The binder covered a mostly helical surface of NifW, the nitrogenase-stabilizing protein of Bradyrhizobium diazoefficiens. This surface offered basic side chains, a hydrophobic patch and a short loop with exposed backbone.

Target sequence: MISSSPATGILDRLGKASSAEEFFSLLGVEYDPKIVNVARLHILKRMGQYLAQEKFAGAAEPEIRTRCKAMLERAYGDFVASSPIDERVFKVLKDAVSDSKKAAAFVPLSELK

Starting antibody Fv: VH: QVQLQESGPGLVKPSETLSLTCTVSGFSLKTSDLHWVRQAPGKGLEWLGVIWSGVFKKYNTPFTSRLTISVDTSKNQFSLKLSSVTAADTAVYYCAREIDFVLDHWGQGTLVTVSS VL: EIVLTQSPDFQSVTPKEKVTITCRASQSINTNLHWYQQKPDQSPKLLIKHASTLQSGIPSRFSGSGSGTDFTLTINSLEAEDAATYYCQQAFDLPLTFGQGTKLEIK

Predicted complex (target, then binder):
Amino acid sequence: MISSSPATGILDRLGKASSAEEFFSLLGVEYDPKIVNVARLHILKRMGQYLAQEKFAGAAEPEIRTRCKAMLERAYGDFVASSPIDERVFKVLKDAVSDSKKAAAFVPLSELK
Amino acid sequence: QVQLQESGPGLVKPSETLSLTCTVSGFSLKTSDLHWVRQAPGKGLEWLGVIWSGVFKKYNTPFTSRLTISVDTSKNQFSLKLSSVTAADTAVYYCAREIDFVLDHWGQGTLVTVSS
Amino acid sequence: EIVLTQSPDFQSVTPKEKVTITCRASQSINTNLHWYQQKPDQSPKLLIKHASTLQSGIPSRFSGSGSGTDFTLTINSLEAEDAATYYCQQAFDLPLTFGQGTKLEIK
């Protein structure tokens, strides 16, 4: 037996993951490594925000796994849409990783130099 | 005004469970990102874990079997339990708020000594 | 996990001198590096975020630079109150990690 508890669920396994990429592997979600390299912790935190809005009353483990997969796919998709090859959009994603997220939100793209 | 304050027993016996509470004010615990960090006397900083948005937890690898982080939004409390402690767990324990993966506000810290 | 190595471990400095502290990451972390100051018996205090952005309320004599694997914290004209231990921290991947610290003392 390799479990660290009597019942190891997907949430426990995700909590023990040693990298962002392990989340994708555990949940079977495909990804572009270029996007994860720039937004990895942002994607995981966004997934957490979606999970915080969920109600878990009575859900069985397969349903919990399916919902976690959907939340990771949704979170990842948010950063795919904001990460085109264009340098302007790439700069916005890079600024979102920095403390200047609100500053980037206050400065329209037309005013960026 | 953002404030964080750690509290708990200063002395814990070996093999027992260390329990700490971080009381917060000036922000919503339910939507906040909170970390525990510790510092052994004379040593550097060691990240223990995080709870994101009051729900999503990640622990540092050495602590995954012993550490529990939780929140009680009704009491504005962020908690740590560390089981099976040894002298190596003697440290000052800090709670810290995260904004965009930066720990911008820290509590004053509380010293926990593990001794017989 | 990502290891951060600071240099030097310790430096004794004269007021008004320029001080440079380095932090090297074991892999590229882009600009996901933050600097903290810790005075004796105090909690850490954020100085620099995202490699080079000065935190509000921090004196302009502090600056940060670097990206990838090599990062620098600079204090342009050291003041007596800058005697402290300085830590870098990466936020590129979990687990979050800190450098071993650089202690600055006043001569």

Binder residues carry HC or LC for the heavy or light chain, and all others belong to the target. Numbering runs sequentially along each chain, not by an antibody scheme. Every structure and effect described here was computed rather than measured.

With HC K58G/Y59A and LC D93Q, recognition of the target was predicted to deteriorate. HC K58 had hydrogen-bonded to the backbone of G15 and A17 and rested against F23, whereas glycine only grazed G15. LC Q93 lost the salt bridge to R40 and the hydrogen bond to the A20 backbone, and the binder shifted. Either set of losses could have been responsible. The starting design remained the parent, the best so far and the basis of the next mutant.

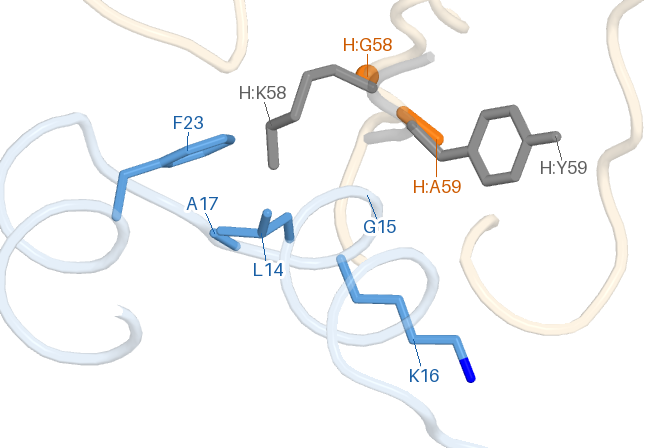
HC K58G/Y59A near G15, A17 and F23, with old side chains in gray, new ones in orange and target residues in blue. The close-ups each come from a single predicted structure, whose polar contacts are dashed; some don't hold up in repeat predictions, and the text doesn't count them.

What HC D33E/W52F/K58R did to predicted binding was leave it about as it was, so the parent stayed. In a shifted pose, HC E33 touched K45 without the former salt bridge, and HC F52 lost L44. HC R58 added a hydrogen bond to the L14 backbone, so gains may have offset losses.

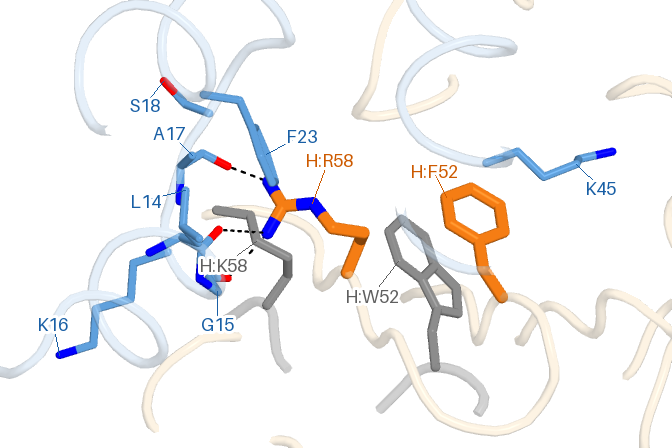
HC K58R/W52F with L14, G15, A17, F23 and K45.

For HC K58L and LC N30L/D93E, the computed effect on binding was strongly favorable, and this mutant became the parent. HC L58 gave up the lysine's hydrogen bonds but still lay against G15 and F23, plausibly suiting that patch better without a charge. LC E93, one methylene longer than aspartate, kept its bonds to R40 and A20 and also reached S19. LC L30 only skimmed N37 and V38. No single mutation could be credited.

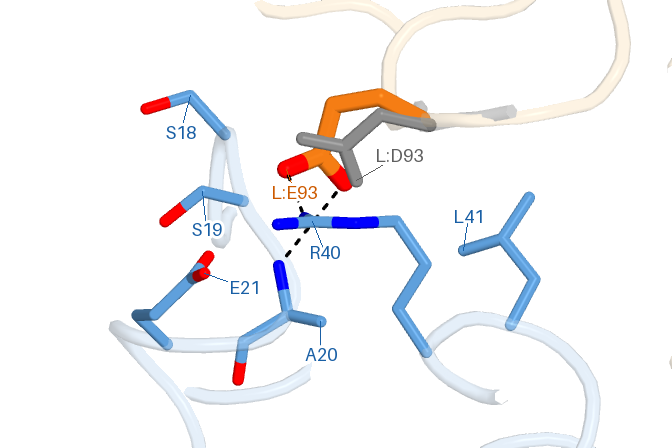
LC D93E beside S19, A20, E21 and R40.

When HC V55I/F56W and LC F92G were made, modelled recognition deteriorated sharply, and the mutant was dropped. HC W56 added L14, but HC L58 left G15 and F23, and HC Y59 lost its backbone hydrogen bond to G15. The larger ring may have displaced its neighbours in CDR-H2. LC G92 also removed the ring that had lain against N37 and R40.

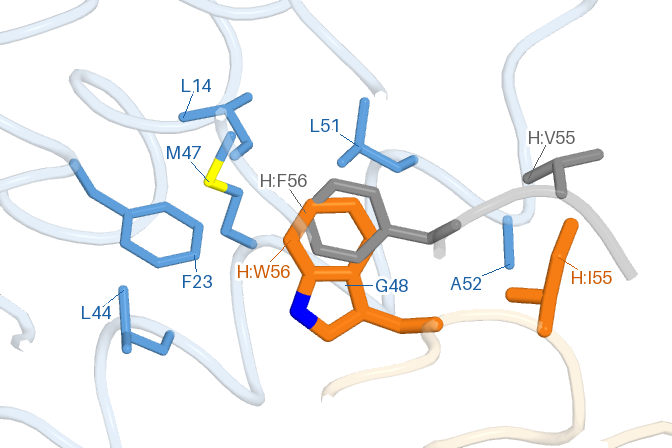
HC F56W/V55I among L14, F23, G48, L51 and A52.

What HC D33Y/V55I/Y59R did to predicted binding was weaken it. HC Y33 traded the K45 salt bridge for packing and a hydrogen bond to Q49. HC I55 moved from A52 to the target's L11 and F56, and HC R59 paired with D12. These new contacts apparently did not repay the rearrangement, which also took LC F92 off N37.

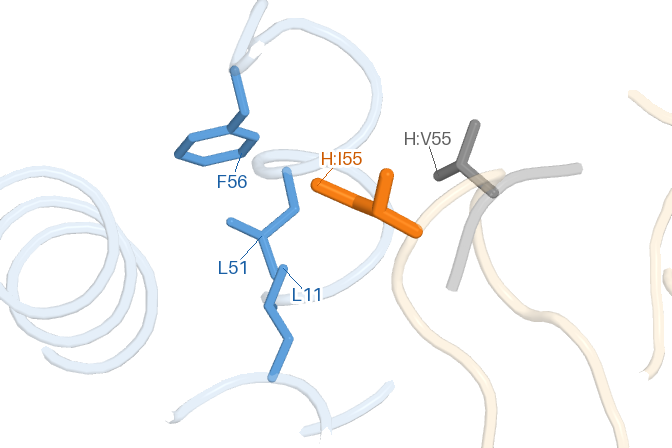
HC V55I with the target's L11, L51 and F56, the old binder overlaid on the new pose.

The prediction for HC S53T/E98W and LC L30Q gave their effect as unfavorable. HC T53 and LC Q30 gained hydrogen bonds to the backbone of G48 and N37, respectively. However, HC E98 had formed a salt bridge with K45, and tryptophan found no stable contact. The missing charge pair was the likeliest cost.

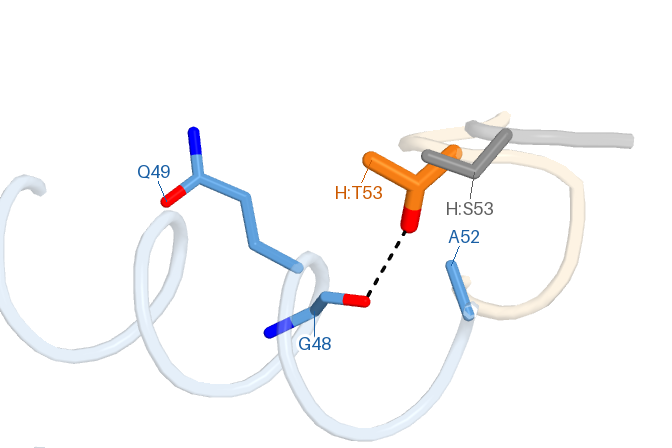
HC S53T beside G48, Q49 and A52.

With HC S53T and LC F92Y/E93T, recognition was expected to deteriorate. HC T53 again bonded to G48, and LC Y92 added hydrogen bonds to N37 and R40. Short, neutral LC T93 still touched R40 but lost the salt bridge and its hold on S19 and A20. As with glutamine earlier, this suggested that the acid mattered.

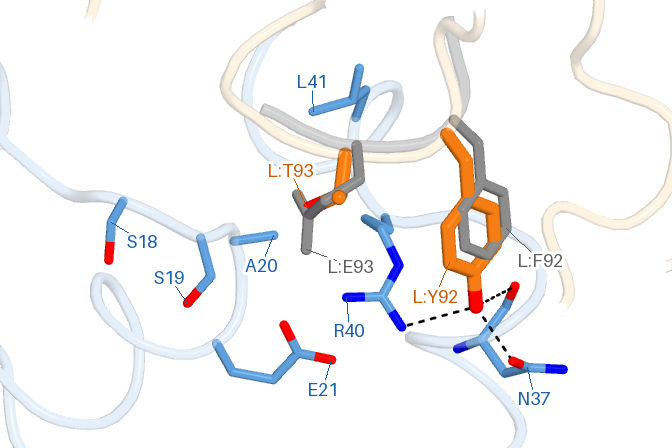
LC E93T/F92Y with S19, A20, N37 and R40.

What HC W52Y/F56L and LC A91S did to computed binding was strengthen it, and all were carried forward. HC Y52 kept K45 but lost L44, while HC L56 kept F23 and G48 and ceded L51 to HC V55. LC S91, like alanine, only brushed L41. Smaller side chains may have let CDR-H2 settle better, though the contacts did not clearly explain the gain.

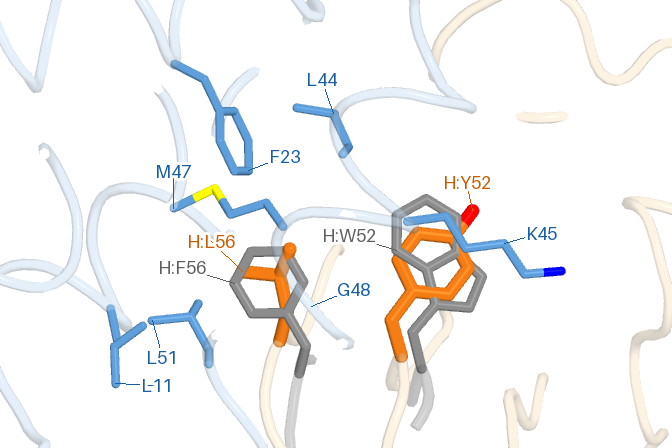
HC F56L/W52Y among F23, L44, K45, G48 and L51.

For HC K30S and LC Q55H/F92H, the predicted effect was essentially null, and the parent stayed. HC S30 hardly reached the target, and LC H55 made no lasting contact. LC H92 loosened the packing against N37 and R40, perhaps compensated by a new salt bridge between HC D100 and R88.

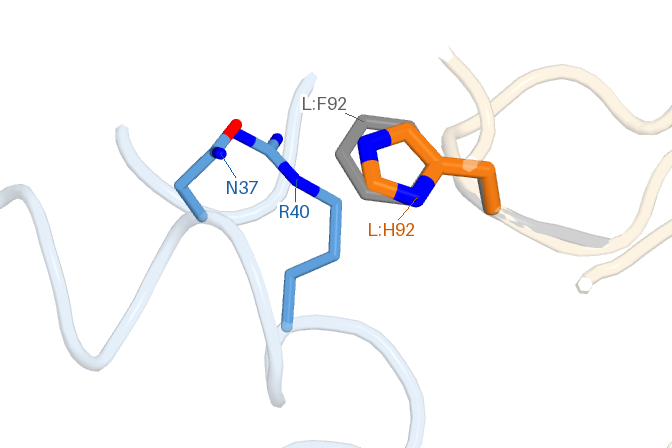
LC F92H near N37 and R40, the old binder overlaid on the new pose.

Once HC K30S/L58F/E98D were made, modelled recognition deteriorated. HC F58 spread from F23 onto L14 and L44, HC D98 kept the K45 salt bridge, and HC S30 remained peripheral. HC Y59 lost its packing against G15, but the contacts offered no clear cause.

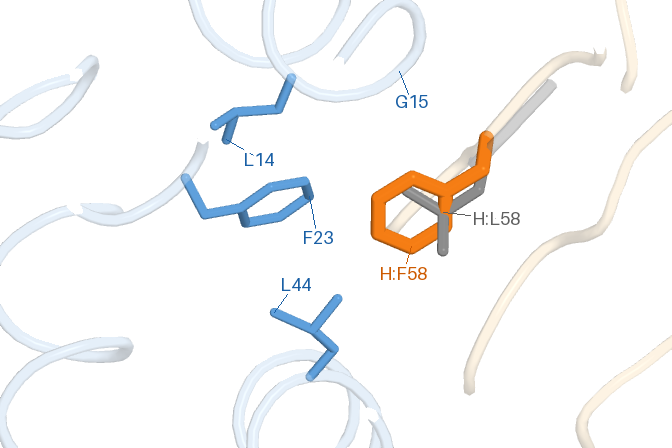
HC L58F with L14, G15, F23 and L44.

What HC K57I/L58Y/F101L did to predicted binding was leave it much the same, and they were not kept. HC Y58 gained a hydrogen bond to the A17 backbone, while HC I57 stayed marginal. HC L101 kept K45 but exchanged L41 and H42 for V97. The binder shifted and LC E93 left S19 and A20, so the changes may have cancelled.

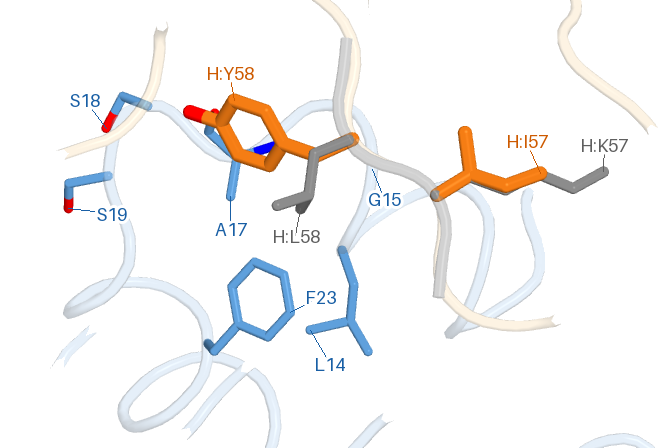
HC L58Y/K57I near G15, A17 and F23, the old binder overlaid on the new pose.

The computed effect of HC V55Y/L56F/Y59T was probably unfavorable. Both new rings reached L11, HC F56 also touched L14 and L51, and HC T59 preserved the backbone bond to G15. If the decline was real, extra bulk over the hydrophobic patch may have contributed.

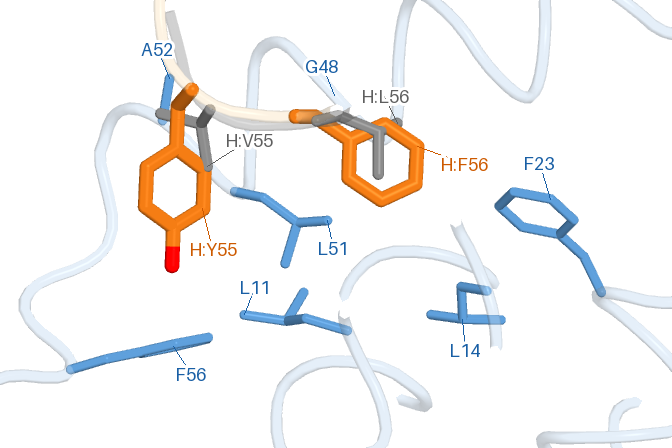
HC L56F/V55Y among L11, L14, F23 and L51, the old binder overlaid on the new pose.

With HC L103F and LC T31S/F92Y, recognition was predicted to improve slightly, giving a new parent. Neither HC 103 nor LC 31 held a steady contact before or after. LC Y92 retained the ring's packing against N37 and R40 and added hydrogen bonds with both, this time with LC E93 intact. Tyrosine was thus a plausible contributor, though it was not tested alone.

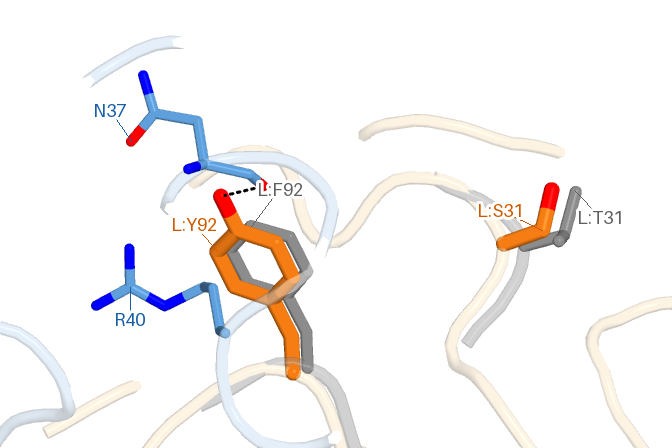
LC F92Y/T31S with N37 and R40.

What HC Y52R and LC Y92H/E93D did to modelled binding was weaken it greatly. HC R52 lost L44 and put a positive charge beside K45, and LC H92 lost N37. LC D93 kept the glutamate's contacts. Since histidine had been tolerated at LC 92 before, repulsion from K45 was a reasonable suspect.

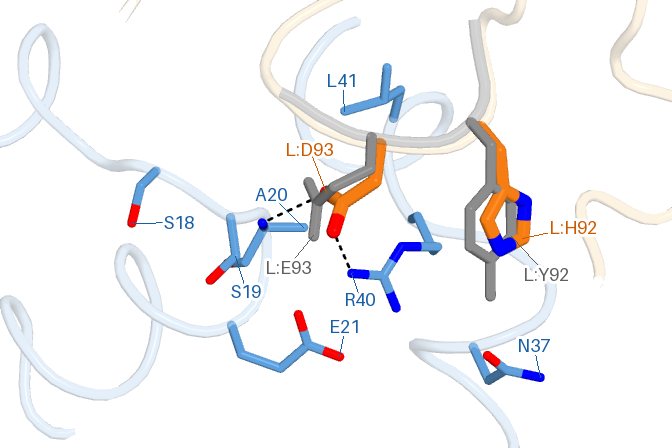
LC E93D/Y92H beside S19, A20, N37 and R40.

The prediction for HC K30V and LC L94W/L96Y gave their effect as strongly unfavorable. HC V30 stayed at the margin, LC W94 added A20 and L44, and LC Y96 pressed against L41. Meanwhile, LC Y92 lost its packing against N37 and R40, and HC Y59 its bond to G15. The large rings may have wedged established contacts apart.

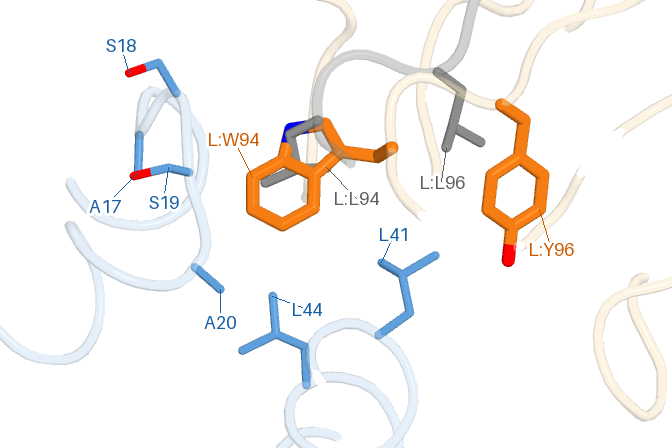
LC L94W/L96Y among S18, S19, A20, L41 and L44.

When HC Y52D/V55Y/L58A were made, predicted recognition deteriorated severely. In the parent, these positions had covered L44, K45, L51, A52 and F23. The mutant could not be placed reliably on the target, so the loss of hydrophobic cover was only a possible explanation.

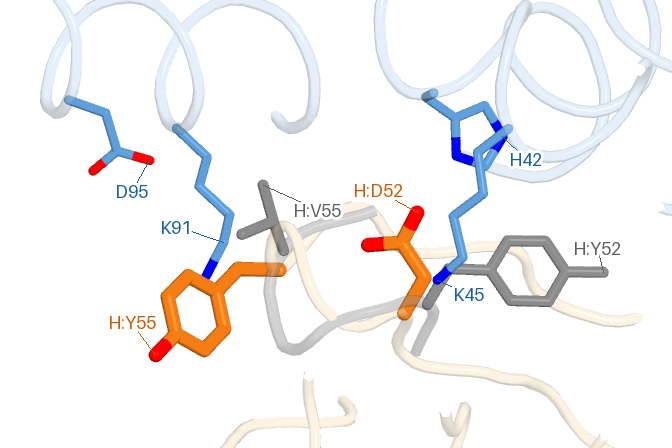
HC V55Y/Y52D with H42, K45, K91 and D95, the old binder overlaid on the new pose.

What HC D33E/Y52W and LC Y92L did to computed binding was weaken it. HC W52 kept the tyrosine's contacts, and HC E33 lost the K45 salt bridge, a loss tolerated once before. LC L92 scarcely reached N37 and R40, and LC E93 slipped off S19 and A20, suggesting that part of the cost lay in CDR-L3.

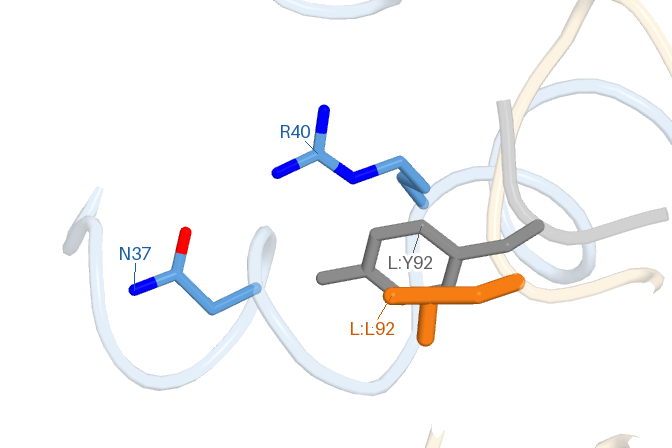
LC Y92L beside N37 and R40.

For LC L30W/N32K/L96M, the predicted effect was about null, and the parent stayed. LC W30 settled against V38 and LC K32 hydrogen-bonded to H42, where their predecessors had made only glancing contact. LC M96 still just grazed L41. These added contacts apparently brought little net benefit.

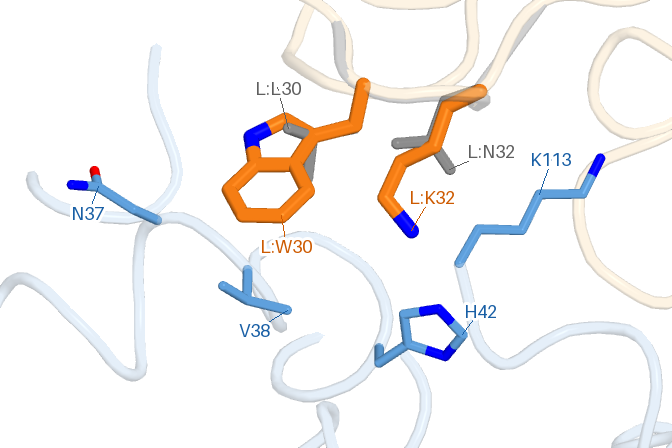
LC L30W/N32K near N37, V38 and H42, the old binder overlaid on the new pose.

The best design overall carried HC W52Y/F56L/K58L/L103F and LC N30L/T31S/A91S/F92Y/D93E. It was predicted to bind far better than the start, with a confidently modelled interface.

Final sequence: VH: QVQLQESGPGLVKPSETLSLTCTVSGFSLKTSDLHWVRQAPGKGLEWLGVIYSGVLKLYNTPFTSRLTISVDTSKNQFSLKLSSVTAADTAVYYCAREIDFVFDHWGQGTLVTVSS VL: EIVLTQSPDFQSVTPKEKVTITCRASQSILSNLHWYQQKPDQSPKLLIKHASTLQSGIPSRFSGSGSGTDFTLTINSLEAEDAATYYCQQSYELPLTFGQGTKLEIK

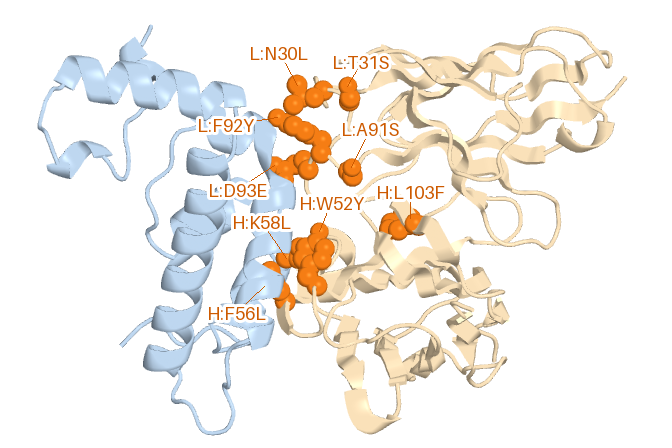
The whole final complex, with the target in pale blue, the binder in pale orange and side chains that differ from the start as orange spheres.

The predictions favored a binder that met each of two basic residues with both acidic and aromatic side chains. Around K45, HC D33 and HC E98 supplied salt bridges, while HC Y52 and HC F101 supplied rings that also covered L41, H42 and L44. Around R40, LC E93 supplied the charge and LC Y92 the ring and further hydrogen bonds. The hydrophobic surface suited moderate aliphatic residues: HC V55 on L51 and A52, HC L56 and HC L58 on F23, and LC L94 on L41, with the HC Y59 backbone holding G15.

Because mutations came in groups, the warnings were inferences too. The predictions disfavored removing the acid at LC 93 or HC 98, placing a charge at HC 52, removing the ring at LC 92, and crowding HC 55, HC 56, LC 94 or LC 96 with large aromatics, even when these touched more of the target.